# An antibody Fv against a SnoaL-like domain: the interface, change by change

The binder covers a mixed surface on the SnoaL-like domain-containing protein from Verrucomicrobiota: a helical stretch studded with charged side chains, a neighbouring loop with polar and nonpolar patches, and the edge of a strand. The binder is an antibody Fv, with its heavy chain marked H: and its light chain L:. Residues are numbered sequentially along each chain as shown.

Target sequence: MMSTEEVAMRLVELCKGTEWKKAVDELYANDIVSVEPHTVGNVPAEVKGIDRVRGKNDWWEKNMEVHDSKVSGPFVAGDTFVVRFDVDATDKNSKERMHTSEVGWWSSEQRKREKGTRSESDGHCRS

Starting binder: VH: EVQLQESGTELVKPGASVKISCKASGYTSTNYPMHWVKQRPEQGLEWIGYISSKTGAAKYNEKFKVKATLTADQSSSTAYMQLNSLTSEDSAVYFCKRFVVEPNVEDYWGQGTTLTVSS VL: DIELTQSPSSLSASLGGKVTITCKASQDVYFFLGWYQHKPGKGPRLLIHYTSDLAPGIPSRFRGSGSGRDYSFSISNLEGGDIATYYCLQDYDGNTFGGGTKLEIK

Co-folded model of the target and the binder:
């Protein structure tokens, strides 16, 4: 059983390698709850279950052209950790180019992921 | 309150073109694409495509890629669908619709535009 | 384009009963499957999106489930107001409506 810090380090390693599907497969619980403050596509903001999370990730990978990404962290506290993502991508359908900065947090006790969008370099965790 | 107001019923001759409008109010239309749907009693509902008013990009059902042209005008919050080379198969009710998943799931439909193509 | 095969094309049921409608996609749609109700003279009404999530104001007697290519929709405790045509819709890649299911209640 991996510690919270071990999970966090592995997630950052996989995300830096752009292996986002593998991160979900290795590190997410089957009953994960994913909550987004903003989402792309036709996915609800709150998604329960690992297969439904895979559905939204598959849509994203199919429909987004990533030009650059940066992963910062992890920042570990107790049974939670935070990771910052900076992504430059184009939506293939709308042709909109987006530069986003997001802070995601994970909780192993609640088996939950949440994201917040930040415009600054020193993000704060959201609970 | 969110409203999608379509242009009125059209009676047109075969071979002509028609342009149907959908004026949006009660929300910022540039944040959400406008979809178009064809409804005929025997064929049910068919998705035609959508248009992003922010970028002008459109995505089409292949069946309608030649038949329909989708455009939008940000300043008037109005989406347009032009139908070309009309035949009796184009006689239908045409809906515009807006589907939004944030902050809450919302699905809004225009009242429908009845197009009749007859000689 | 993705095709949806909706079954049955029509059905009849009693007040208070339960009906089930299925929708099979030509390829995996990864939970991007919704259900609409359509009554004559009105625009279609969204009931369920992303397989199982109820639209606002839709009672829980409407249910959706499924994965991959195979999706189901049910209505329990049928009411007269449920007389309508029902459509599945995929929104994974563009949109596709199913052929529809006309529900009669006797």
């Amino acid at each position: 059983m991996m510690s919270t810090e071990e999970v966090a380090m592995r997630l950052v390693e996989l995300c830096k390698g752009t292996e986002w599907k593998k991160a979900v497969d290795e590190l997410y619980a089957n009953d994960i709850v994913s909550v987004e403050p903003h989402t792309v596509g036709n996915v609800p903001a709150e998604v329960k279950g690992i297969d439904r999370v895979r559905g939204k990730n598959d849509w994203w990978e199919k429909n987004m052209e990533v030009h650059d990404s940066k992963v910062s962290g992890p920042f570990v506290a107790g049974d939670t950790f935070v990771v910052r993502f900076d992504v430059d991508a184009t939506d293939k359908n709308s042709k909109e180019r987006m530069h986003t900065s997001e802070v995601g947090w994970w909780s192993s006790e609640q088996r939950k992921r949440e994201k917040g969008t930040r415009s600054e370099s020193d993000g704060h965790c959201r609970s | 309150e969110v409203q999608l107001q379509e242009s009125g019923t059209e009676l047109v001759k075969p071979g002509a073109s028609v342009k149907i409008s959908c004026k949006a109010s009660g929300y910022t239309s540039t944040n959400y694409p406008m979809h178009w749907v064809k409804q005929r009693p025997e064929q049910g509902l068919e998705w035609i495509g959508y248009i992003s008013s922010k970028t002008g990009a459109a995505k089409y059902n292949e069946k309608f890629k030649v038949k329909a042209t989708l455009t939008a005008d940000q300043s008037s919050s109005t989406a347009y669908m032009q139908l070309n080379s009309l035949t009796s198969e184009d006689s239908a009710v045409y809906f515009c619709k807006r589907f939004v998943v944030e902050p809450n799931v919302e699905d809004y439909w225009g009242q429908g535009t009845t197009l009749t193509v007859s000689s | 384009d993705i095709e949806l095969t909706q079954s049955p094309s029509s059905l009849s049921a009693s007040l208070g009963g339960k009906v089930t409608i299925t929708c099979k996609a030509s390829q995996d749609v990864y939970f991007f499957l919704g259900w609409y109700q359509h009554k004559p003279g009105k625009g279609p009404r969204l009931l369920i999106h992303y397989t199982s999530d109820l639209a606002p104001g839709i009672p829980s007697r409407f249910r959706g489930s499924g994965s991959g290519r195979d999706y189901s929709f049910s209505i329990s405790n049928l009411e007269g107001g449920d007389i309508a045509t029902y459509y599945c819709l995929q929104d994974y890649d563009g949109n596709t409506f199913g052929g529809g299911t006309k529900l009669e209640i006797k």

All structures and outcomes here were computed, not measured; they are plausible, but no experiment has checked them.

In the starting model, the light chain sat over the target's helices. L:Phe31 packed on target Asp51 and Arg52, L:Phe32 on target Asn42, Val43 and Trp59, and L:Tyr50 on a patch around target Pro44 and Arg52. L:Asp53 and L:Asp93 formed salt bridges with target Arg52 and Lys62. The heavy chain reached the strand edge, where H:Lys54 paired with target Glu96, while its third CDR loop lay against target His38, Asn42 and Val43. Each variant below is compared with the template, meaning the best design up to that point.

## 1. L:Y92F

Against the target, L:Y92F was predicted to be about equal to the template, which stayed unchanged. Tyr92, in CDR-L3, packed on target Trp59 and Lys62 and made a hydrogen bond to Trp59 through its own backbone. Phe92 kept the packing, but the backbone bond was no longer seen, and L:Phe32 lost its contact with target Asn42. The preserved aromatic ring probably accounts for most of what this side chain offered.

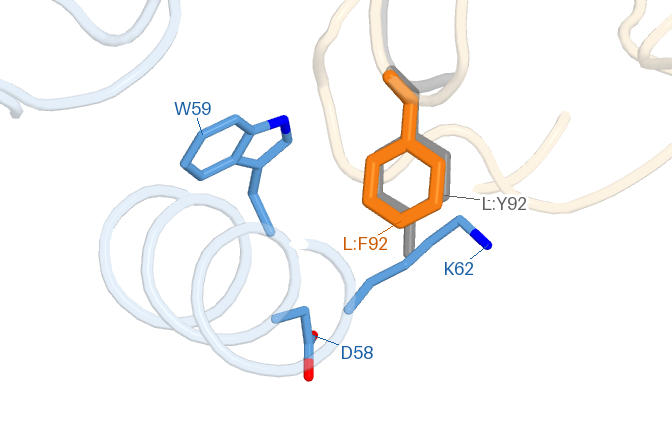
Close-up of L:Y92F, with the old side chain in gray, the new one in orange and target residues Asp58, Trp59 and Lys62 in blue. In every panel, a dashed line is a polar contact in that particular model; the text goes by what most predictions agree on, which may be fewer bonds.

## 2. H:K59R

Variant H:K59R was modelled as affinity-preserving, and the template was retained. Lys59, in CDR-H2, only grazed target Asn93, and Arg59 did no more. Around it, H:Tyr32 gained a hydrogen bond to target Thr39 and H:Tyr50 came to rest on target Asn93, while L:Phe32 lost its contact with target Asn42. Lysine and arginine are both long and positively charged, so a swap at such a lightly used position would be expected to matter little.

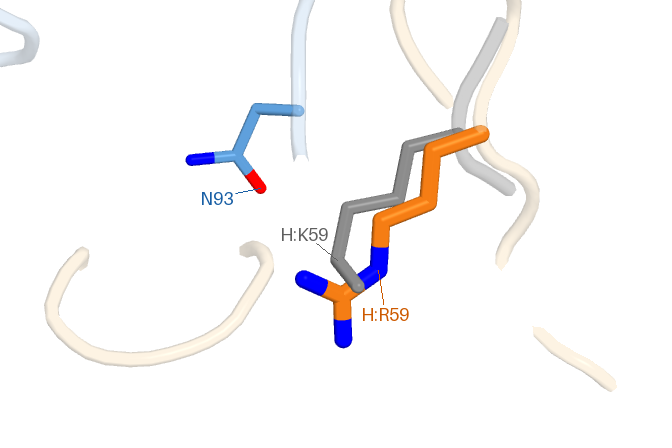
Close-up of H:K59R beside target Asn93.

## 3. L:F32V

L:F32V was probably looser than the template, so Phe32 was kept. This CDR-L1 residue packed on target Asn42, Val43 and Trp59. Val32 made only slight contact with Asn42 and Val43 and no longer reached Trp59. Nearby, L:Tyr50 lost its side-chain hydrogen bonds to the backbone of target Arg52 and Lys56, and L:His49 came off target Pro44. New contacts from H:Val101 to target Thr39 and from L:Tyr30 to target Gly55 did not make up the difference. Valine is probably too small to replace the broad aromatic ring here.

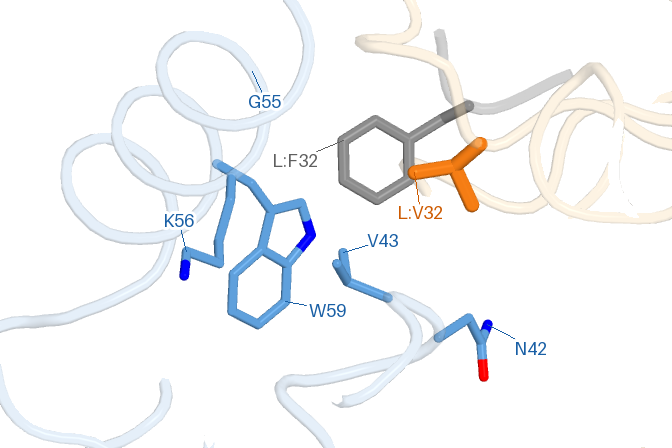
Close-up of L:F32V with target residues Asn42, Val43, Gly55, Lys56 and Trp59.

## 4. L:F31N

According to the structural model, L:F31N strongly decreased binding to the target, and the change was dropped. Phe31, the neighbouring CDR-L1 residue, packed on target Asp51 and Arg52; Asn31 barely reached either. L:Phe32 also lost its contact with target Asn42, and L:Tyr50 its side-chain hydrogen bond to the backbone of target Lys56. A small polar side chain probably gives up too much of the surface that phenylalanine covered.

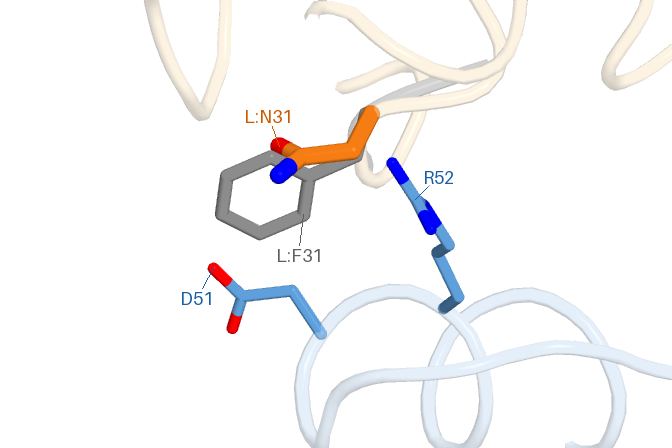
Close-up of L:F31N near target Asp51 and Arg52, with the old binder laid onto the new pose.

## 5. H:T55I

H:T55I carried a large possible loss of affinity, and the template stood. In CDR-H2, the Thr55 side chain hydrogen-bonded to the backbone of target Ser94 and packed on Ser94 and Glu96. With Ile55, the model could not settle on a trustworthy arrangement of the complex, so its new contacts cannot be read with any certainty. Isoleucine has no hydroxyl group with which to make that hydrogen bond, which may be part of the problem.

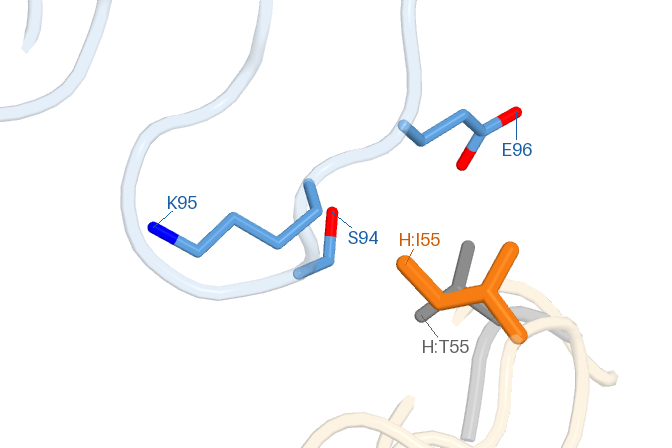
Close-up of H:T55I with target residues Ser94, Lys95 and Glu96.

## 6. L:Y50D

For L:Y50D, predicted binding to the target showed a large loss relative to the template, and Tyr50 remained. This CDR-L2 residue packed on target Val43, Pro44, Val47 and Arg52, and its side chain hydrogen-bonded to the backbone of Arg52 and Lys56. Asp50 kept only the bond from its own backbone to Arg52. The whole binder shifted: H:Lys54 lost its salt bridge with target Glu96 and H:Thr55 its bond to the backbone of Ser94, while L:Tyr30 and L:Tyr92 moved onto target Gly55. Aspartate's negative charge might have been expected to suit Arg52, but it probably could not replace the packing of a large aromatic ring.

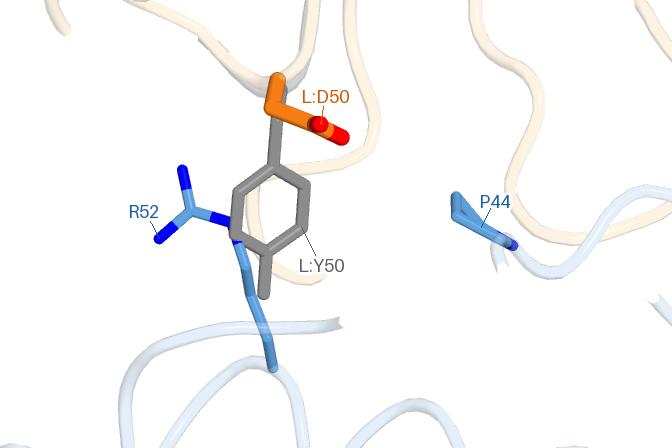
Close-up of L:Y50D near target Pro44 and Arg52, with the old binder laid onto the new pose.

## 7. L:S52L

Against the target, L:S52L was likely better than the template, and it became the new one. Ser52, in CDR-L2, had hydrogen-bonded to target Arg52; Leu52 gave up that bond and packed on the same arginine. L:His49 gained a hydrogen bond to the backbone of target Asn42, and L:Asp53 a contact with target Pro44. H:Val101 moved from Asn42 to Thr39, while L:Tyr30 and L:Phe32 lost their respective contacts with Asp58 and Asn42. The larger nonpolar side chain probably covers the carbon-rich part of Arg52 better than serine did.

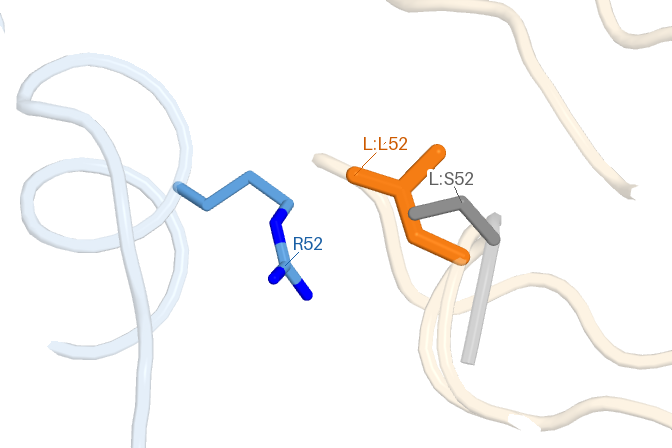
Close-up of L:S52L against target Arg52.

## 8. L:Y30F

Variant L:Y30F was expected to be affinity-preserving, leaving the L:S52L template in place. Tyr30, in CDR-L1, by now touched target Gly55 and Asp58 only lightly, and Phe30 did the same. The two side chains differ by a single hydroxyl group, which was probably contributing little.

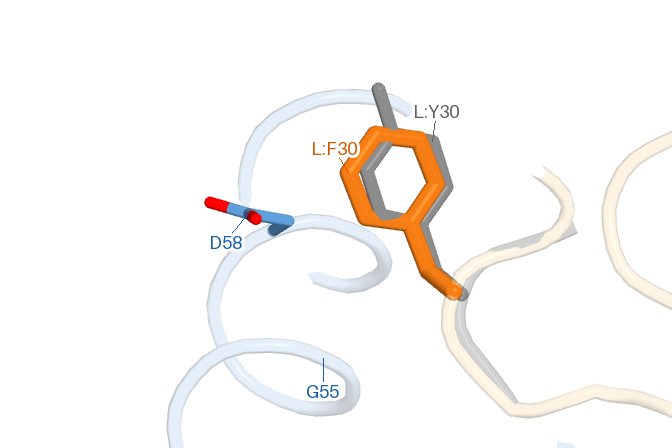
Close-up of L:Y30F with target Gly55 and Asp58.

## 9. L:D91K

L:D91K was probably looser than the template and was not carried forward. Asp91, in CDR-L3, both packed on and hydrogen-bonded to target Asn42. Lys91 still packed there but lost the bond, and L:His49 lost its own hydrogen bond to the backbone of Asn42. The weaker prediction may reflect this loss of polar contacts around one residue.

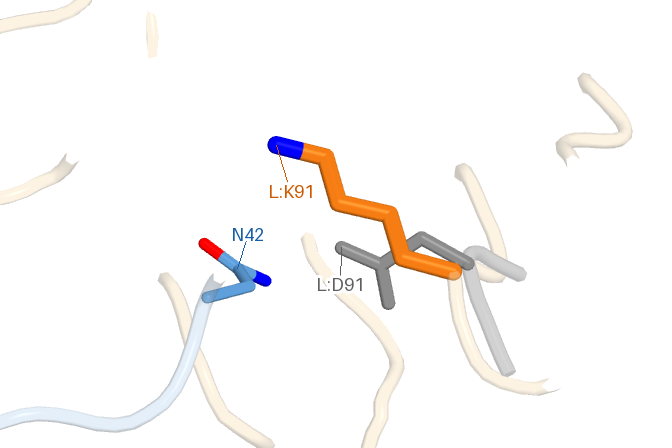
Close-up of L:D91K beside target Asn42.

## 10. H:F99V

According to the structural model, H:F99V increased binding to the target, so it joined L:S52L in the template. Phe99, in CDR-H3, packed on target Asn42, and Val99 did too. The only other listed difference was a loss, that of the contact between H:Val101 and target Thr39. The contacts therefore do not explain the gain, though a less bulky side chain may simply suit this spot.

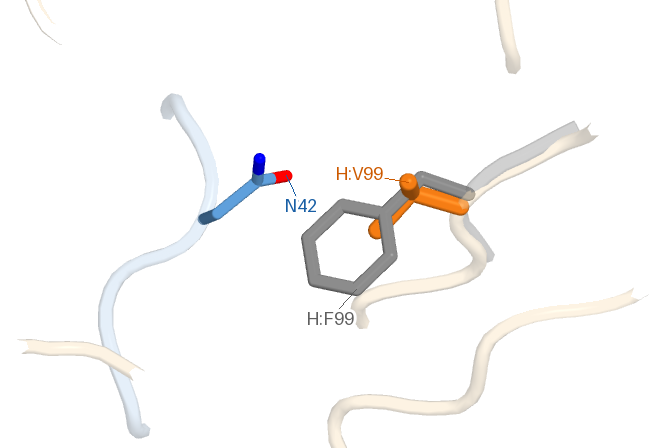
Close-up of H:F99V against target Asn42.

## 11. H:P103E

H:P103E was flagged as a possible no-op for affinity, and the template did not change. Pro103, in CDR-H3, had no steady contact with the target, and Glu103 only brushed target Ala45. L:Asp91 lost its packing on target Asn42. The position probably lies too far out of the interface for its chemistry to count for much.

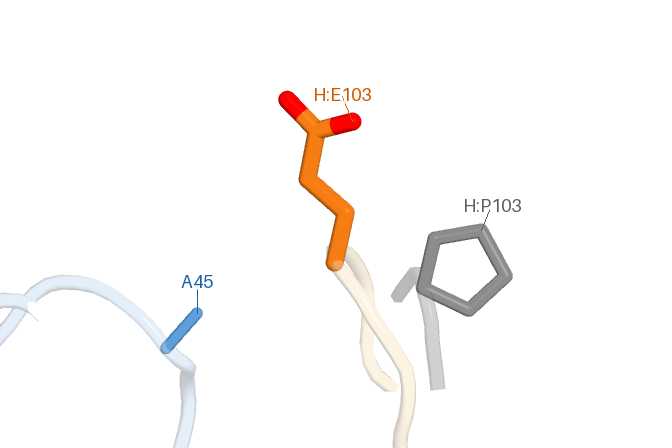
Close-up of H:P103E near target Ala45.

## 12. L:F31V

Binding to the target was predicted to show a loss for L:F31V relative to the template, so Phe31 stayed. Val31 still packed on target Asp51 and Arg52, as Phe31 had. H:Val101 and H:Glu102 gained packing on target Thr39, and L:Tyr30 on target Asp58. Since the listed contacts were kept or increased, they do not account for the drop; the smaller, non-aromatic side chain may cover the surface less fully.

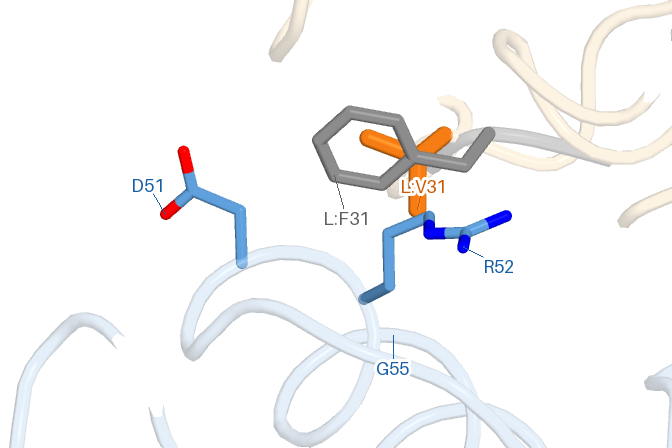
Close-up of L:F31V with target residues Asp51, Arg52 and Gly55.

## 13. L:F32V

Tried again in the newer template, L:F32V was likely much worse, and Phe32 was kept once more. Here Phe32 packed on target Val43, Lys56 and Trp59, whereas Val32 held no steady contact with the target. H:Val101 gained packing on target Thr39 and L:Tyr30 on target Asp58. As before, the missing aromatic bulk is the probable reason.

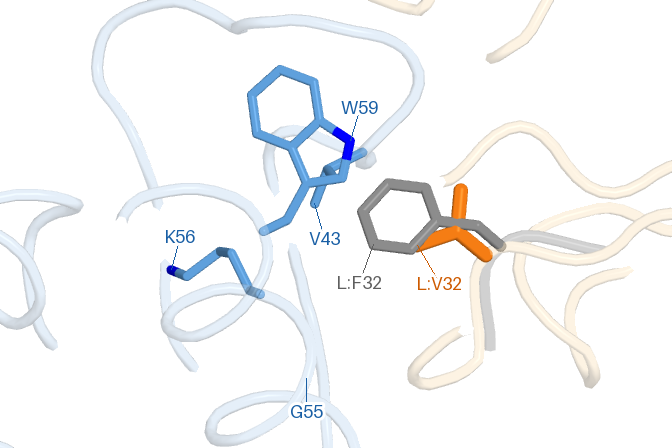
Close-up of L:F32V in the newer template, with target residues Val43, Gly55, Lys56 and Trp59.

## 14. L:Y30R

Variant L:Y30R was predicted to be affinity-enhancing, and it was taken into the template. Tyr30 had only grazed target Gly55 and Asp58. Arg30 packed on both and formed a salt bridge with Asp58, while L:Asp93 gained packing on target Lys62. The attraction between a positive arginine and a negative aspartate probably underlies the improvement.

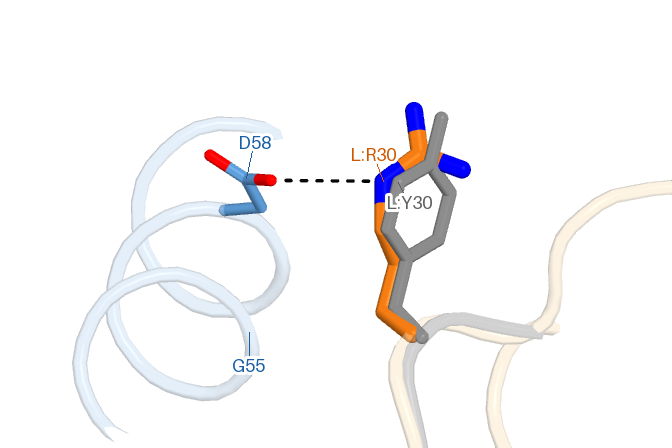
Close-up of L:Y30R with target Gly55 and Asp58.

## The final design

The best design overall was L:S52L + H:F99V + L:Y30R, predicted to bind far better than the starting Fv, with a confidently modelled interface.

Final binder: VH: EVQLQESGTELVKPGASVKISCKASGYTSTNYPMHWVKQRPEQGLEWIGYISSKTGAAKYNEKFKVKATLTADQSSSTAYMQLNSLTSEDSAVYFCKRVVVEPNVEDYWGQGTTLTVSS VL: DIELTQSPSSLSASLGGKVTITCKASQDVRFFLGWYQHKPGKGPRLLIHYTLDLAPGIPSRFRGSGSGRDYSFSISNLEGGDIATYYCLQDYDGNTFGGGTKLEIK

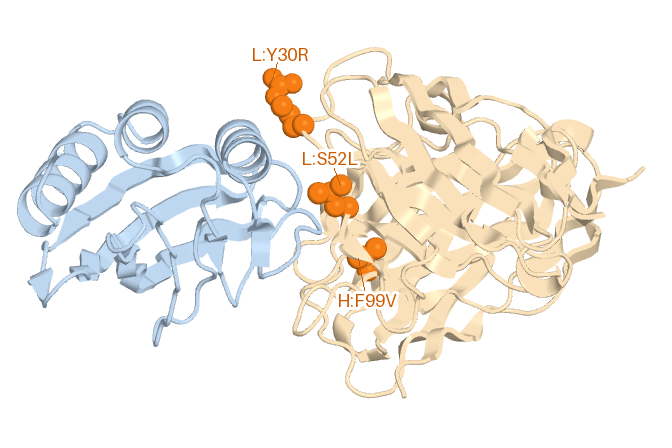
The whole final complex, with the target in pale blue, the binder in pale orange and the side chains that differ from the start shown as orange spheres.

## What this target wants from a binder

The predictions favor a light chain that lays aromatic side chains over the target's helical surface. L:Phe32 should stay large and aromatic against target Val43 and Trp59, since valine was disfavored in both templates. L:Phe31 looks similar: valine cost affinity and asparagine cost more. L:Tyr50 combines ring packing with side-chain hydrogen bonds, and aspartate was a poor substitute. At L:92, phenylalanine served about as well as tyrosine.

Around this aromatic core, side chains seem to do best when matched to their neighbours. A nonpolar leucine at L:52 suited target Arg52, and a positive arginine at L:30 suited target Asp58, where phenylalanine had changed nothing. L:Asp91 is better left able to hydrogen-bond with target Asn42 than replaced by lysine. The salt bridges from H:Lys54, L:Asp53 and L:Asp93 look worth keeping, although none of these residues was itself varied.

On the heavy chain, H:Thr55 appears to need its polar side chain, and isoleucine is best avoided. Valine was preferred to phenylalanine at H:99, for reasons the contacts leave open. H:59 and H:103 tolerated the one change tried at each, so they offer little leverage on present evidence. The main things to avoid are shrinking the light-chain aromatics and giving up polar contacts without a replacement that fits.